The target was the phage regulatory protein CII (CP76) from Betaproteobacteria, in a sequence that may represent a single domain. Its binding site was a surface of helices and adjoining loops, with nonpolar side chains lying among charged ones, and the binder was an antibody Fv.

Target sequence: MYQDQFEAIALAIADSGKPFKLVAAHVFPDMKPASAYARLKACCSAAGDQRLSLGHLLMLMQFCERYDPLYFLCDELGLRRPRKREPDDEHEDEAVKLVEVINQAADTMNRAVRAMEQLKVRGGIRAVA

Starting Fv sequences: VH: QVQLQESGPGLVKPSETLSLTCTVSGFIDDPHWDHWVRQAPGKGLEWLGVIILFETTRYNTPFTSRLTISVDTSKNQFSLKLSSVTAADTAVYYCARRITIDRIHWGQGTLVTVSS VL: EIVLTQSPDFQSVTPKEKVTITCRASQSVNKYLHWYQQKPDQSPKLLIKHASTLMSGIPSRFSGSGSGTDFTLTINSLEAEDAATYYCQQTLQLPFTFGQGTKLEIK

Predicted structure:
Amino acid sequence: MYQDQFEAIALAIADSGKPFKLVAAHVFPDMKPASAYARLKACCSAAGDQRLSLGHLLMLMQFCERYDPLYFLCDELGLRRPRKREPDDEHEDEAVKLVEVINQAADTMNRAVRAMEQLKVRGGIRAVA
Amino acid sequence: QVQLQESGPGLVKPSETLSLTCTVSGFIDDPHWDHWVRQAPGKGLEWLGVIILFETTRYNTPFTSRLTISVDTSKNQFSLKLSSVTAADTAVYYCARRITIDRIHWGQGTLVTVSS
Amino acid sequence: EIVLTQSPDFQSVTPKEKVTITCRASQSVNKYLHWYQQKPDQSPKLLIKHASTLMSGIPSRFSGSGSGTDFTLTINSLEAEDAATYYCQQTLQLPFTFGQGTKLEIK
């Protein structure tokens, strides 16, 4: 999918809609703007030796609202790419829980029917549970 | 103000190499992605490839064996070469420079006809 | 490769009516789906980025919605100048891909 982490980082920035200088200032807030820009540019190059820390990478993905570096890691590790959490995710979980309740109710009904059948066989004598 | 202009021959013979250059003026010194897109007459847009940050090229799958994208930073130009052309390669060719999704600059397009 | 399929391919519409164009992706593109407008003999123009964000200078009658695999472009009160071909594009991953296009004409 991605060829390497540098492609993933570069795409995350380019598709974010944020100016590169602004992303650099956000990721490296303690650096002068020109130094932050130069450092981020070097981190996007395979030829250089500078790399983003995990913390800086998280800040980049949060600010850009794009998750290409995470997807690159998932692809390389054989993991499924996660989807962004949706407002309806809790409804999906509730539906699964409701199905479980329905199944439990059906099991309870089946047990009650069996118990009633045992009472009929004995002609009104109370069955011991 | 960033402006892109495609240039190159409008007519190319079958089996030869189609060669186009995109000249960028009003350049801002920001990292960018340089794309080629084409559109056959009456057809849709087809993304051909990109050169990322002056270094890395990526091509659309059908073109990996025939397409070369290159850059000349001293002239503020990037180029497309498509080898072994046929009539199916007749199209309007667009260059585009993308700095961010908000800042995409397109050339006006140039028609290249592949004909004997 | 992520295939984008637009519907309809062509639509002839009366001015002032609502137009809906759909784009379906062969796999999730999250919100990284964009809409372009292309008028005859012109370069493509970005209308909507990231599924729903209107570009500066684009009239508010244009709107976009969707995420994942199903996306919609809506023009709420069609104007004569909206006659064009509309393309969706995904930029989740390379190679970038366009939908086949939807041509709108004015009756």
């Amino acid at each position: 999918m991605y060829q390497d982490q540098f492609e993933a980082i570069a795409l995350a920035i380019a598709d974010s809609g944020k100016p590169f200088k602004l992303v650099a200032a956000h990721v490296f807030p303690d650096m002068k703007p020109a130094s932050a820009y130069a450092r981020l540019k070097a981190c996007c190059s395979a030829a250089g030796d500078q790399r983003l820390s995990l913390g800086h990478l998280l800040m980049l993905m949060q600010f850009c609202e794009r998750y290409d570096p995470l997807y690159f890691l998932c692809d390389e590790l054989g993991l499924r790419r996660p989807r962004k959490r949706e407002p309806d995710d809790e409804h999906e979980d509730e539906a699964v829980k409701l199905v479980e309740v329905i199944n439990q109710a059906a099991d309870t009904m089946n047990r009650a029917v069996r118990a009633m059948e045992q009472l009929k066989v004995r002609g009104g004598i109370r069955a011991v549970a | 103000q960033v402006q892109l202009q495609e240039s190159g021959p409008g007519l190319v013979k079958p089996s030869e190499t189609l060669s186009l250059t995109c000249t960028v003026s009003g350049f801002i010194d920001d990292p960018h992605w340089d794309h080629w897109v084409r559109q056959a007459p009456g057809k849709g847009l087809e993304w051909l490839g990109v050169i990322i940050l002056f270094e890395t090229t990526r091509y659309n799958t059908p073109f990996t064996s025939r397409l070369t994208i290159s850059v000349d930073t001293s002239k503020n130009q990037f180029s497309l070469k498509l080898s072994s052309v046929t009539a199916a390669d007749t199209a309007v060719y667009y260059c585009a420079r993308r700095i961010t999704i908000d800042r995409i600059h397109w050339g006006q397009g140039t028609l290249v006809t592949v004909s004997s | 490769e992520i295939v984008l399929t637009q519907s309809p391919d062509f639509q002839s519409v009366t001015p002032k009516e609502k137009v809906t164009i759909t784009c379906r992706a062969s796999q999730s593109v999250n919100k990284y789906l964009h809409w372009y407008q292309q008028k005859p003999d012109q370069s493509p123009k970005l209308l909507i980025k990231h599924a729903s964000t209107l570009m500066s200078g684009i009239p508010s009658r244009f709107s976009g919605s969707g995420s994942g695999t199903d996306f919609t472009l809506t023009i709420n009160s069609l104007e004569a100048e909206d006659a064009a071909t509309y393309y969706c594009q995904q930029t989740l991953q390379l190679p970038f891909t366009f939908g086949q296009g939807t041509k709108l004409e004015i009756k």

Heavy- and light-chain residues carry the prefixes H: and L:, target residues carry none, and numbering runs sequentially along each chain shown. All contacts and outcomes were derived by evaluating the interfaces of computer-predicted structures, and none was measured.

In the starting model, both chains met the target helix bearing Glu7, Ala10, Leu11, Ala14 and Asp15. The heavy chain also reached Gly17, Phe20, Tyr37 and Ser45, while the light chain extended to Glu65, Arg66 and Tyr71. Each step made one or two swaps in the parent, meaning the best design up to that point.

The first step put phenylalanine in place of both H:Trp33, which lay against Ala10, Leu11 and Ala14, and L:Asn30, which hydrogen-bonded to Tyr71. The variant was predicted to bind worse. Neither new ring could be placed reliably. A smaller aromatic group may have covered the helix less well, and phenylalanine cannot make the amide's hydrogen bond, but the two effects could not be separated.

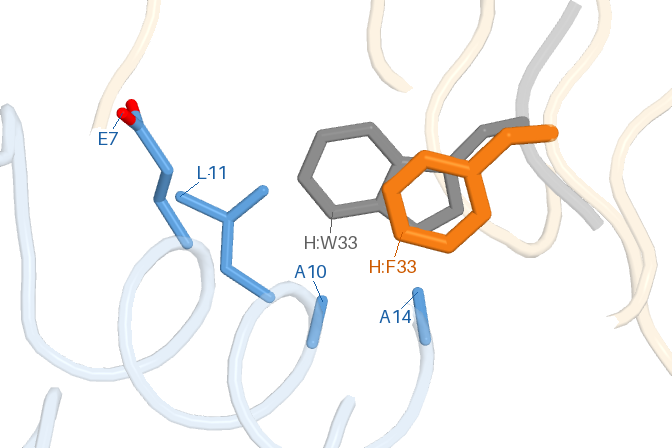
Phenylalanine (orange) in place of H:Trp33 (gray), with target residues Glu7, Ala10, Leu11 and Ala14 in blue. Here and below, any dashes link polar atoms that lie close in one sampled model; some don't hold up in repeat predictions, and the text doesn't count them.

The second step put glutamate in place of H:Asp102, a CDR-H3 residue that only grazed Gly17. Computed binding went down, and the model gave no dependable position for the glutamate. Since the charge was conserved, the extra length or flexibility was the likely cause.

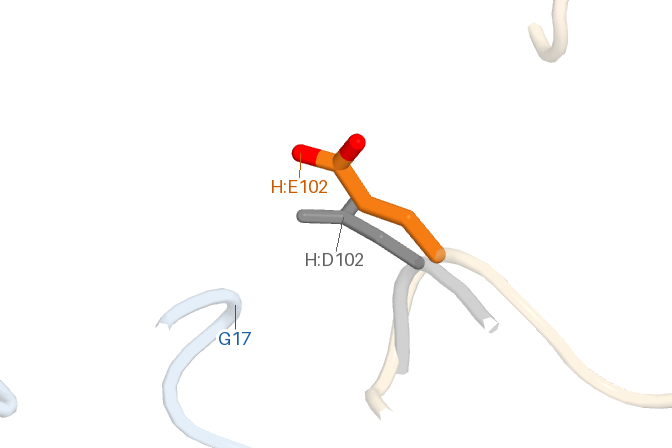
Glutamate in place of H:Asp102, with target Gly17.

Next came tyrosine in place of H:Arg98, together with arginine in place of L:Tyr32. The original arginine formed a salt bridge with Asp15, and the original tyrosine rested on Arg66 while hydrogen-bonding to the Glu65 backbone. Predicted binding was reduced, and the bound arrangement was uncertain. A positive charge beside Arg66 may have been repelled, although either swap could have been responsible.

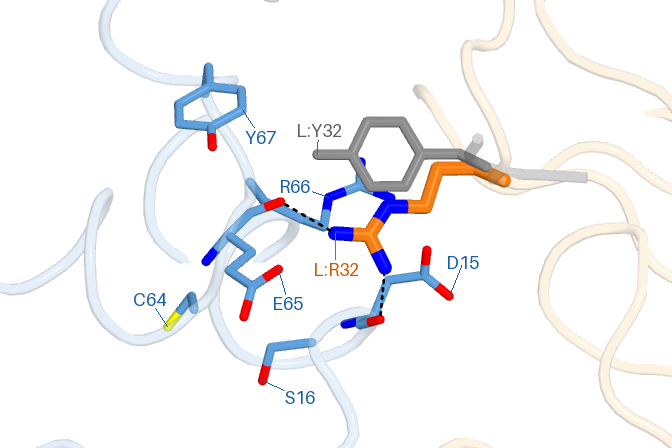
Arginine in place of L:Tyr32, with target Asp15, Glu65, Arg66 and Tyr67.

In the fourth step, leucine stood in place of L:Phe96, the CDR-L3 residue packed against Leu11. This gave a poorer predicted binder, whose contacts could not be assigned with confidence. Leucine is also nonpolar, so the position probably depended on the reach or flat shape of the ring.

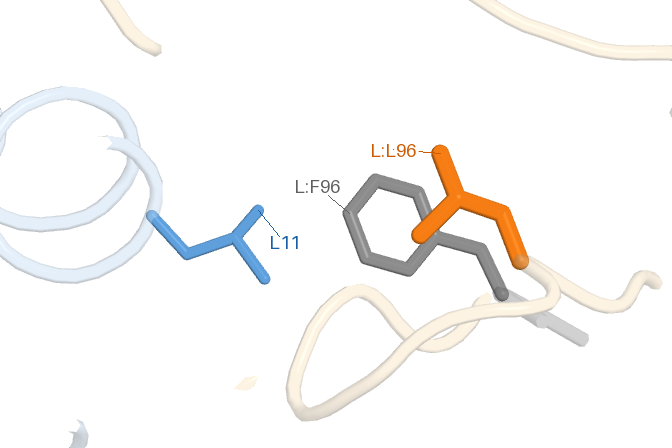
Leucine in place of L:Phe96, with target Leu11.

The fifth step put phenylalanine in place of L:Tyr32, removing the hydroxyl that bonded to the Glu65 backbone from the ring that lay on Arg66. Predicted binding was essentially unchanged, and the starting design remained the parent. The ring still met Arg66, though the hydrogen bond was gone, as was the packing of H:Arg98 on Asp15 and of H:Thr100 on Gly17. The hydroxyl therefore appeared to contribute little.

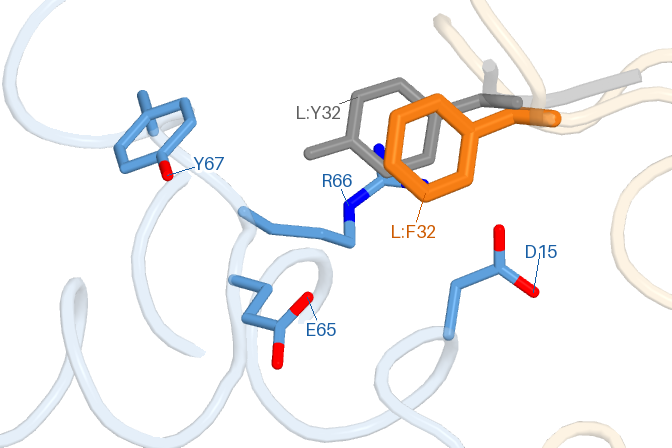
Phenylalanine in place of L:Tyr32, with target Asp15, Glu65, Arg66 and Tyr67.

The sixth step introduced asparagine in place of H:Thr100, which sat in CDR-H3 against Gly17. Computed binding went up, and this variant became the parent. The asparagine made only glancing contact with Ala14, Lys18 and Pro19, and H:Arg98 kept its salt bridge to Asp15 but no longer packed against it. An amide can suit the exposed backbone of a loop, but these contacts did not explain the gain.

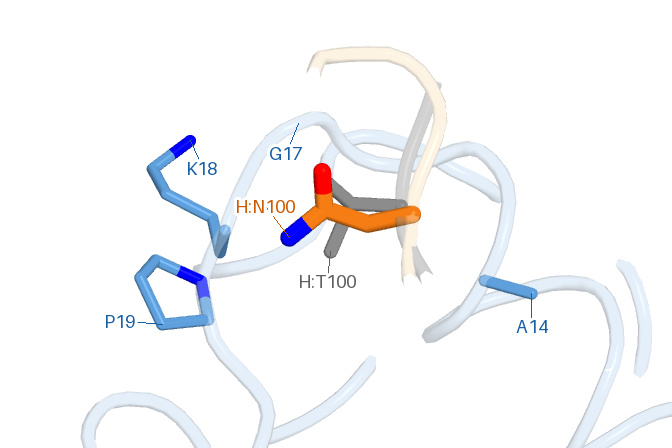
Asparagine in place of H:Thr100, with target Ala14, Gly17, Lys18 and Pro19.

Asparagine was then tried in place of H:Phe54, a CDR-H2 residue with no persistent contact to the target. Predicted binding was improved, and the swap was carried forward. The new residue was no more engaged than the old, so the interface offered no direct explanation. A polar side chain may simply have suited the loop's conformation or its exposure to solvent.

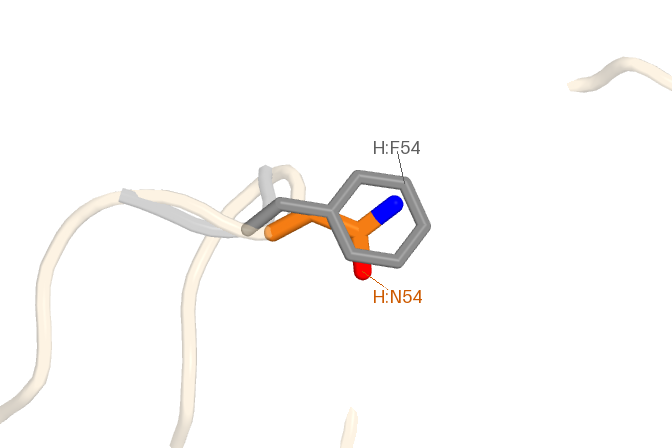
Asparagine in place of H:Phe54, with no target residue near enough to be shown.

The eighth step, in the same loop, put leucine in place of H:Thr56, which brushed Gln3. The variant was predicted to bind far worse. Yet the leucine packed against Phe6, H:Glu55 gained a hydrogen bond to the Ala46 backbone, and H:Arg58 added a salt bridge to Asp4 and packing on Glu7. These additions left the loss unexplained, and showed that more contacts need not mean a better design.

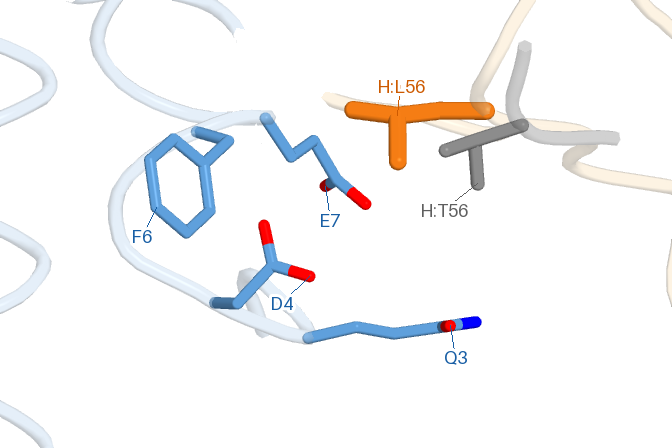
Leucine in place of H:Thr56, with target Gln3, Asp4, Phe6 and Glu7.

The ninth step put valine in place of L:Thr91 in CDR-L3. The threonine hydrogen-bonded to Asp15 through its side chain and to Arg66 through its backbone. Computed binding fell sharply, and no trustworthy bound geometry emerged. Valine has nearly the same shape but carries a methyl group instead of the hydroxyl, so it probably deprived the Asp15 carboxylate of an important polar partner.

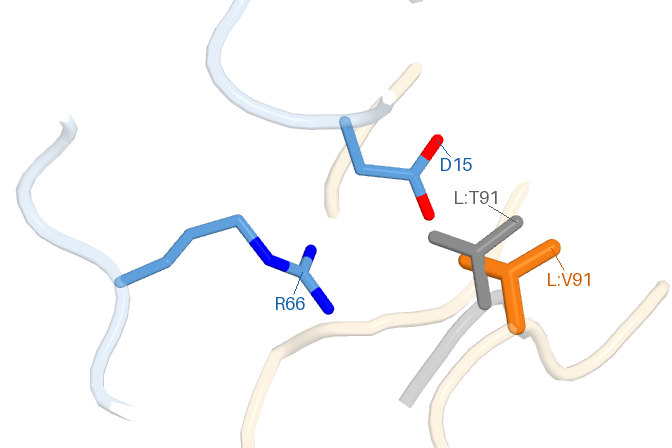
Valine in place of L:Thr91, with target Asp15 and Arg66.

In the tenth step, threonine stood in place of L:Tyr32, the CDR-L1 residue touching Glu65 and Arg66. The result was a much poorer predicted binder, with contacts too uncertain to describe. Because phenylalanine had been tolerated here, the likely loss was the aromatic ring, which offers an arginine side chain a broad surface that threonine cannot supply.

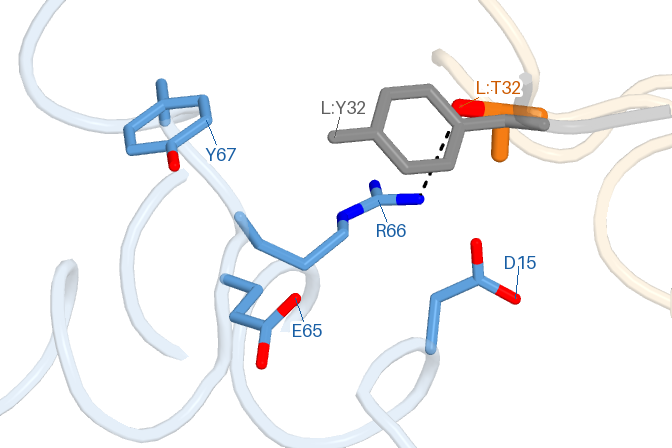
Threonine in place of L:Tyr32, with target Asp15, Glu65, Arg66 and Tyr67.

The eleventh step put tryptophan in place of H:Arg98, the CDR-H3 partner in the salt bridge to Asp15. This design was predicted to bind better and became the parent. The tryptophan lay against Asp15 and hydrogen-bonded to the Ala14 backbone. Elsewhere, L:His34 gained a hydrogen bond to Asp15, and H:Asp102 settled onto Gly17. The salt bridge thus seemed dispensable, perhaps because the light chain could satisfy the carboxylate with hydrogen bonds.

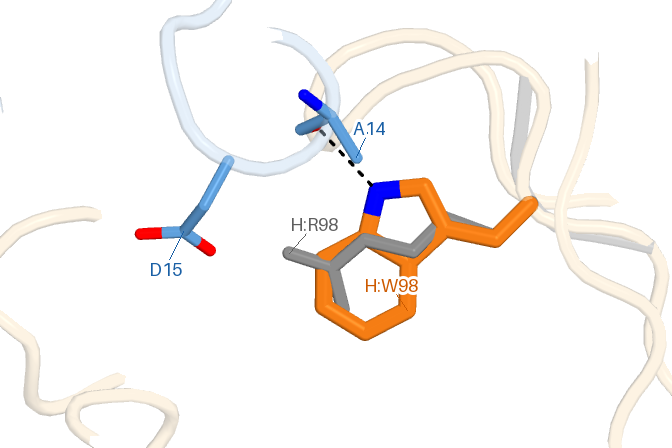
Tryptophan in place of H:Arg98, with target Ala14 and Asp15.

Tryptophan was next tried in place of H:Asp102, which now rested on Gly17. Predicted binding was greatly reduced. The new ring still touched Gly17, H:Asn100 gained packing on Ala14 and Gly17, and H:Arg58 formed a salt bridge with Asp4. However, L:His34 lost its bond to Asp15, and a salt bridge between L:Lys31 and Glu65 disappeared. The bulky side chain may have shifted the Fv at the light chain's expense.

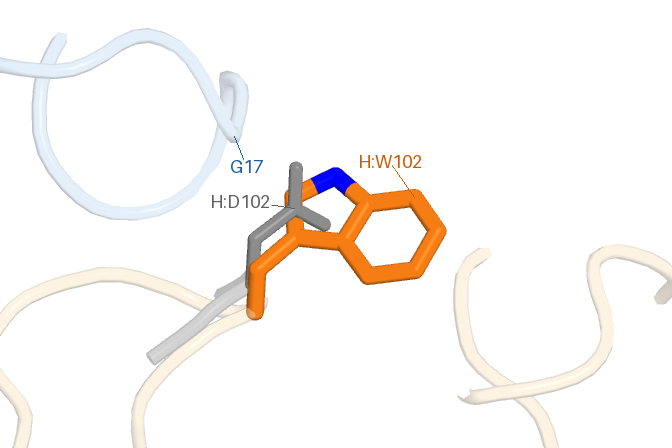
Tryptophan in place of H:Asp102, with target Gly17.

The thirteenth step put tyrosine in place of L:Phe96, adding a hydroxyl to the ring that met Leu11. Computed binding went down. The tyrosine scarcely reached Leu11, H:Trp33 exchanged its contact with Leu11 for one with Ile13, and H:Trp98 and H:Asp102 lost their packing on Asp15 and Gly17, respectively. New contacts from L:Leu94 to Leu11 and from L:His50 to Asp15 evidently did not compensate. The hydroxyl probably fitted poorly into this nonpolar patch and disturbed its neighbors.

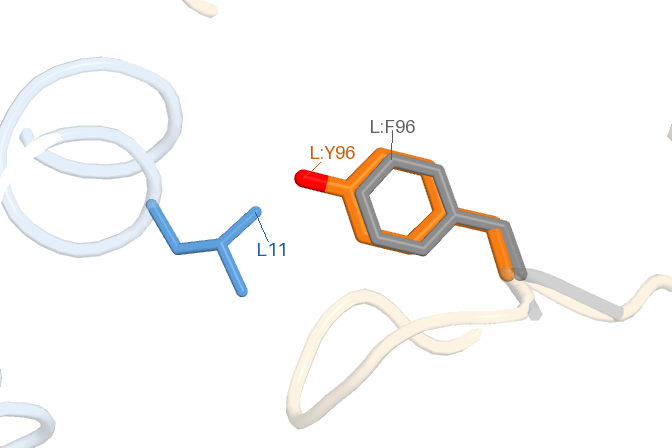
Tyrosine in place of L:Phe96, with target Leu11.

The fourteenth step combined methionine in place of H:Trp98, which contacted Ala14 and Asp15, with serine in place of H:Asp102, which lay on Gly17. Predicted binding was improved, and both swaps passed into the parent. The methionine only skimmed Ala14, whereas the serine kept the packing on Gly17 and added a hydrogen bond to its backbone. H:Asn100 also closed onto Ala14 and Gly17 and bonded to the Lys18 backbone. Smaller, uncharged side chains may have let CDR-H3 fit the target loop more closely, though neither swap could be credited alone.

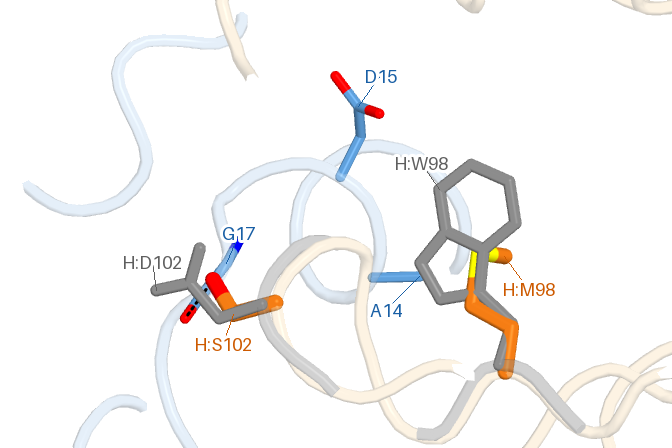
Methionine in place of H:Trp98 and serine in place of H:Asp102, with target Ala14, Asp15 and Gly17.

The fifteenth step put threonine in place of H:Asn100, which touched Ala14, Gly17 and Lys18, and asparagine in place of L:Leu92, whose backbone bonded to Arg66. The variant was predicted to bind worse. L:Asn92 kept the backbone bond, but H:Thr100 retained only the packing on Gly17. H:Ser102 lost its hold on Gly17, and H:Asp30 lost a hydrogen bond to Tyr37. Together with the sixth step, this suggested that asparagine suited the target loop better than threonine, although the light-chain swap may also have contributed.

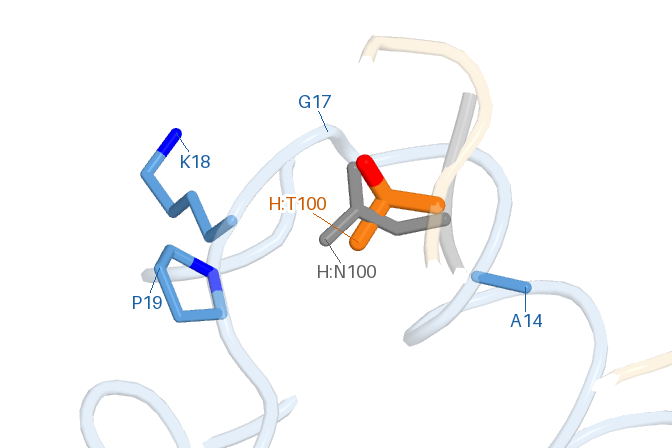
Threonine in place of H:Asn100, with target Ala14, Gly17, Lys18 and Pro19.

The best design overall was that of the fourteenth step: VH: QVQLQESGPGLVKPSETLSLTCTVSGFIDDPHWDHWVRQAPGKGLEWLGVIILNETTRYNTPFTSRLTISVDTSKNQFSLKLSSVTAADTAVYYCARMINISRIHWGQGTLVTVSS VL: EIVLTQSPDFQSVTPKEKVTITCRASQSVNKYLHWYQQKPDQSPKLLIKHASTLMSGIPSRFSGSGSGTDFTLTINSLEAEDAATYYCQQTLQLPFTFGQGTKLEIK

It differed from the start by asparagine in place of both H:Phe54 and H:Thr100, methionine in place of H:Arg98, and serine in place of H:Asp102. It was predicted to bind far better than the starting design, and its interface was modelled with confidence.

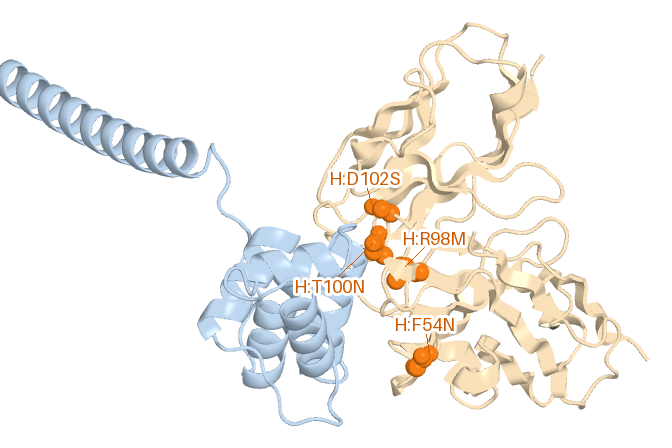
The whole final complex, with the target in pale blue, the binder in pale orange and the side chains that differ from the start as orange spheres.

Taken together, the predictions favored aromatic cover for the nonpolar helix face at Ala10, Leu11 and Ala14, supplied by H:Trp33 and L:Phe96. Neither leucine nor tyrosine could replace that phenylalanine, while the evidence for the tryptophan came only from its contacts and a paired swap. Asp15 was best served by hydrogen-bond donors, notably the hydroxyl of L:Thr91 alongside L:His34, and did not require a salt bridge from H:Arg98. Arg66 called for an aromatic ring at L:Tyr32, with the hydroxyl optional. Along the backbone of Gly17 and Lys18, the models preferred the compact, neutral, polar H:Asn100 and H:Ser102, in company with H:Met98, and away from direct contact they preferred H:Asn54 to phenylalanine. The swaps most to be avoided, judged by computed binding, were those that removed the hydroxyl of L:Thr91 or the ring of L:Tyr32, or that put a bulky nonpolar side chain at H:56 or H:102.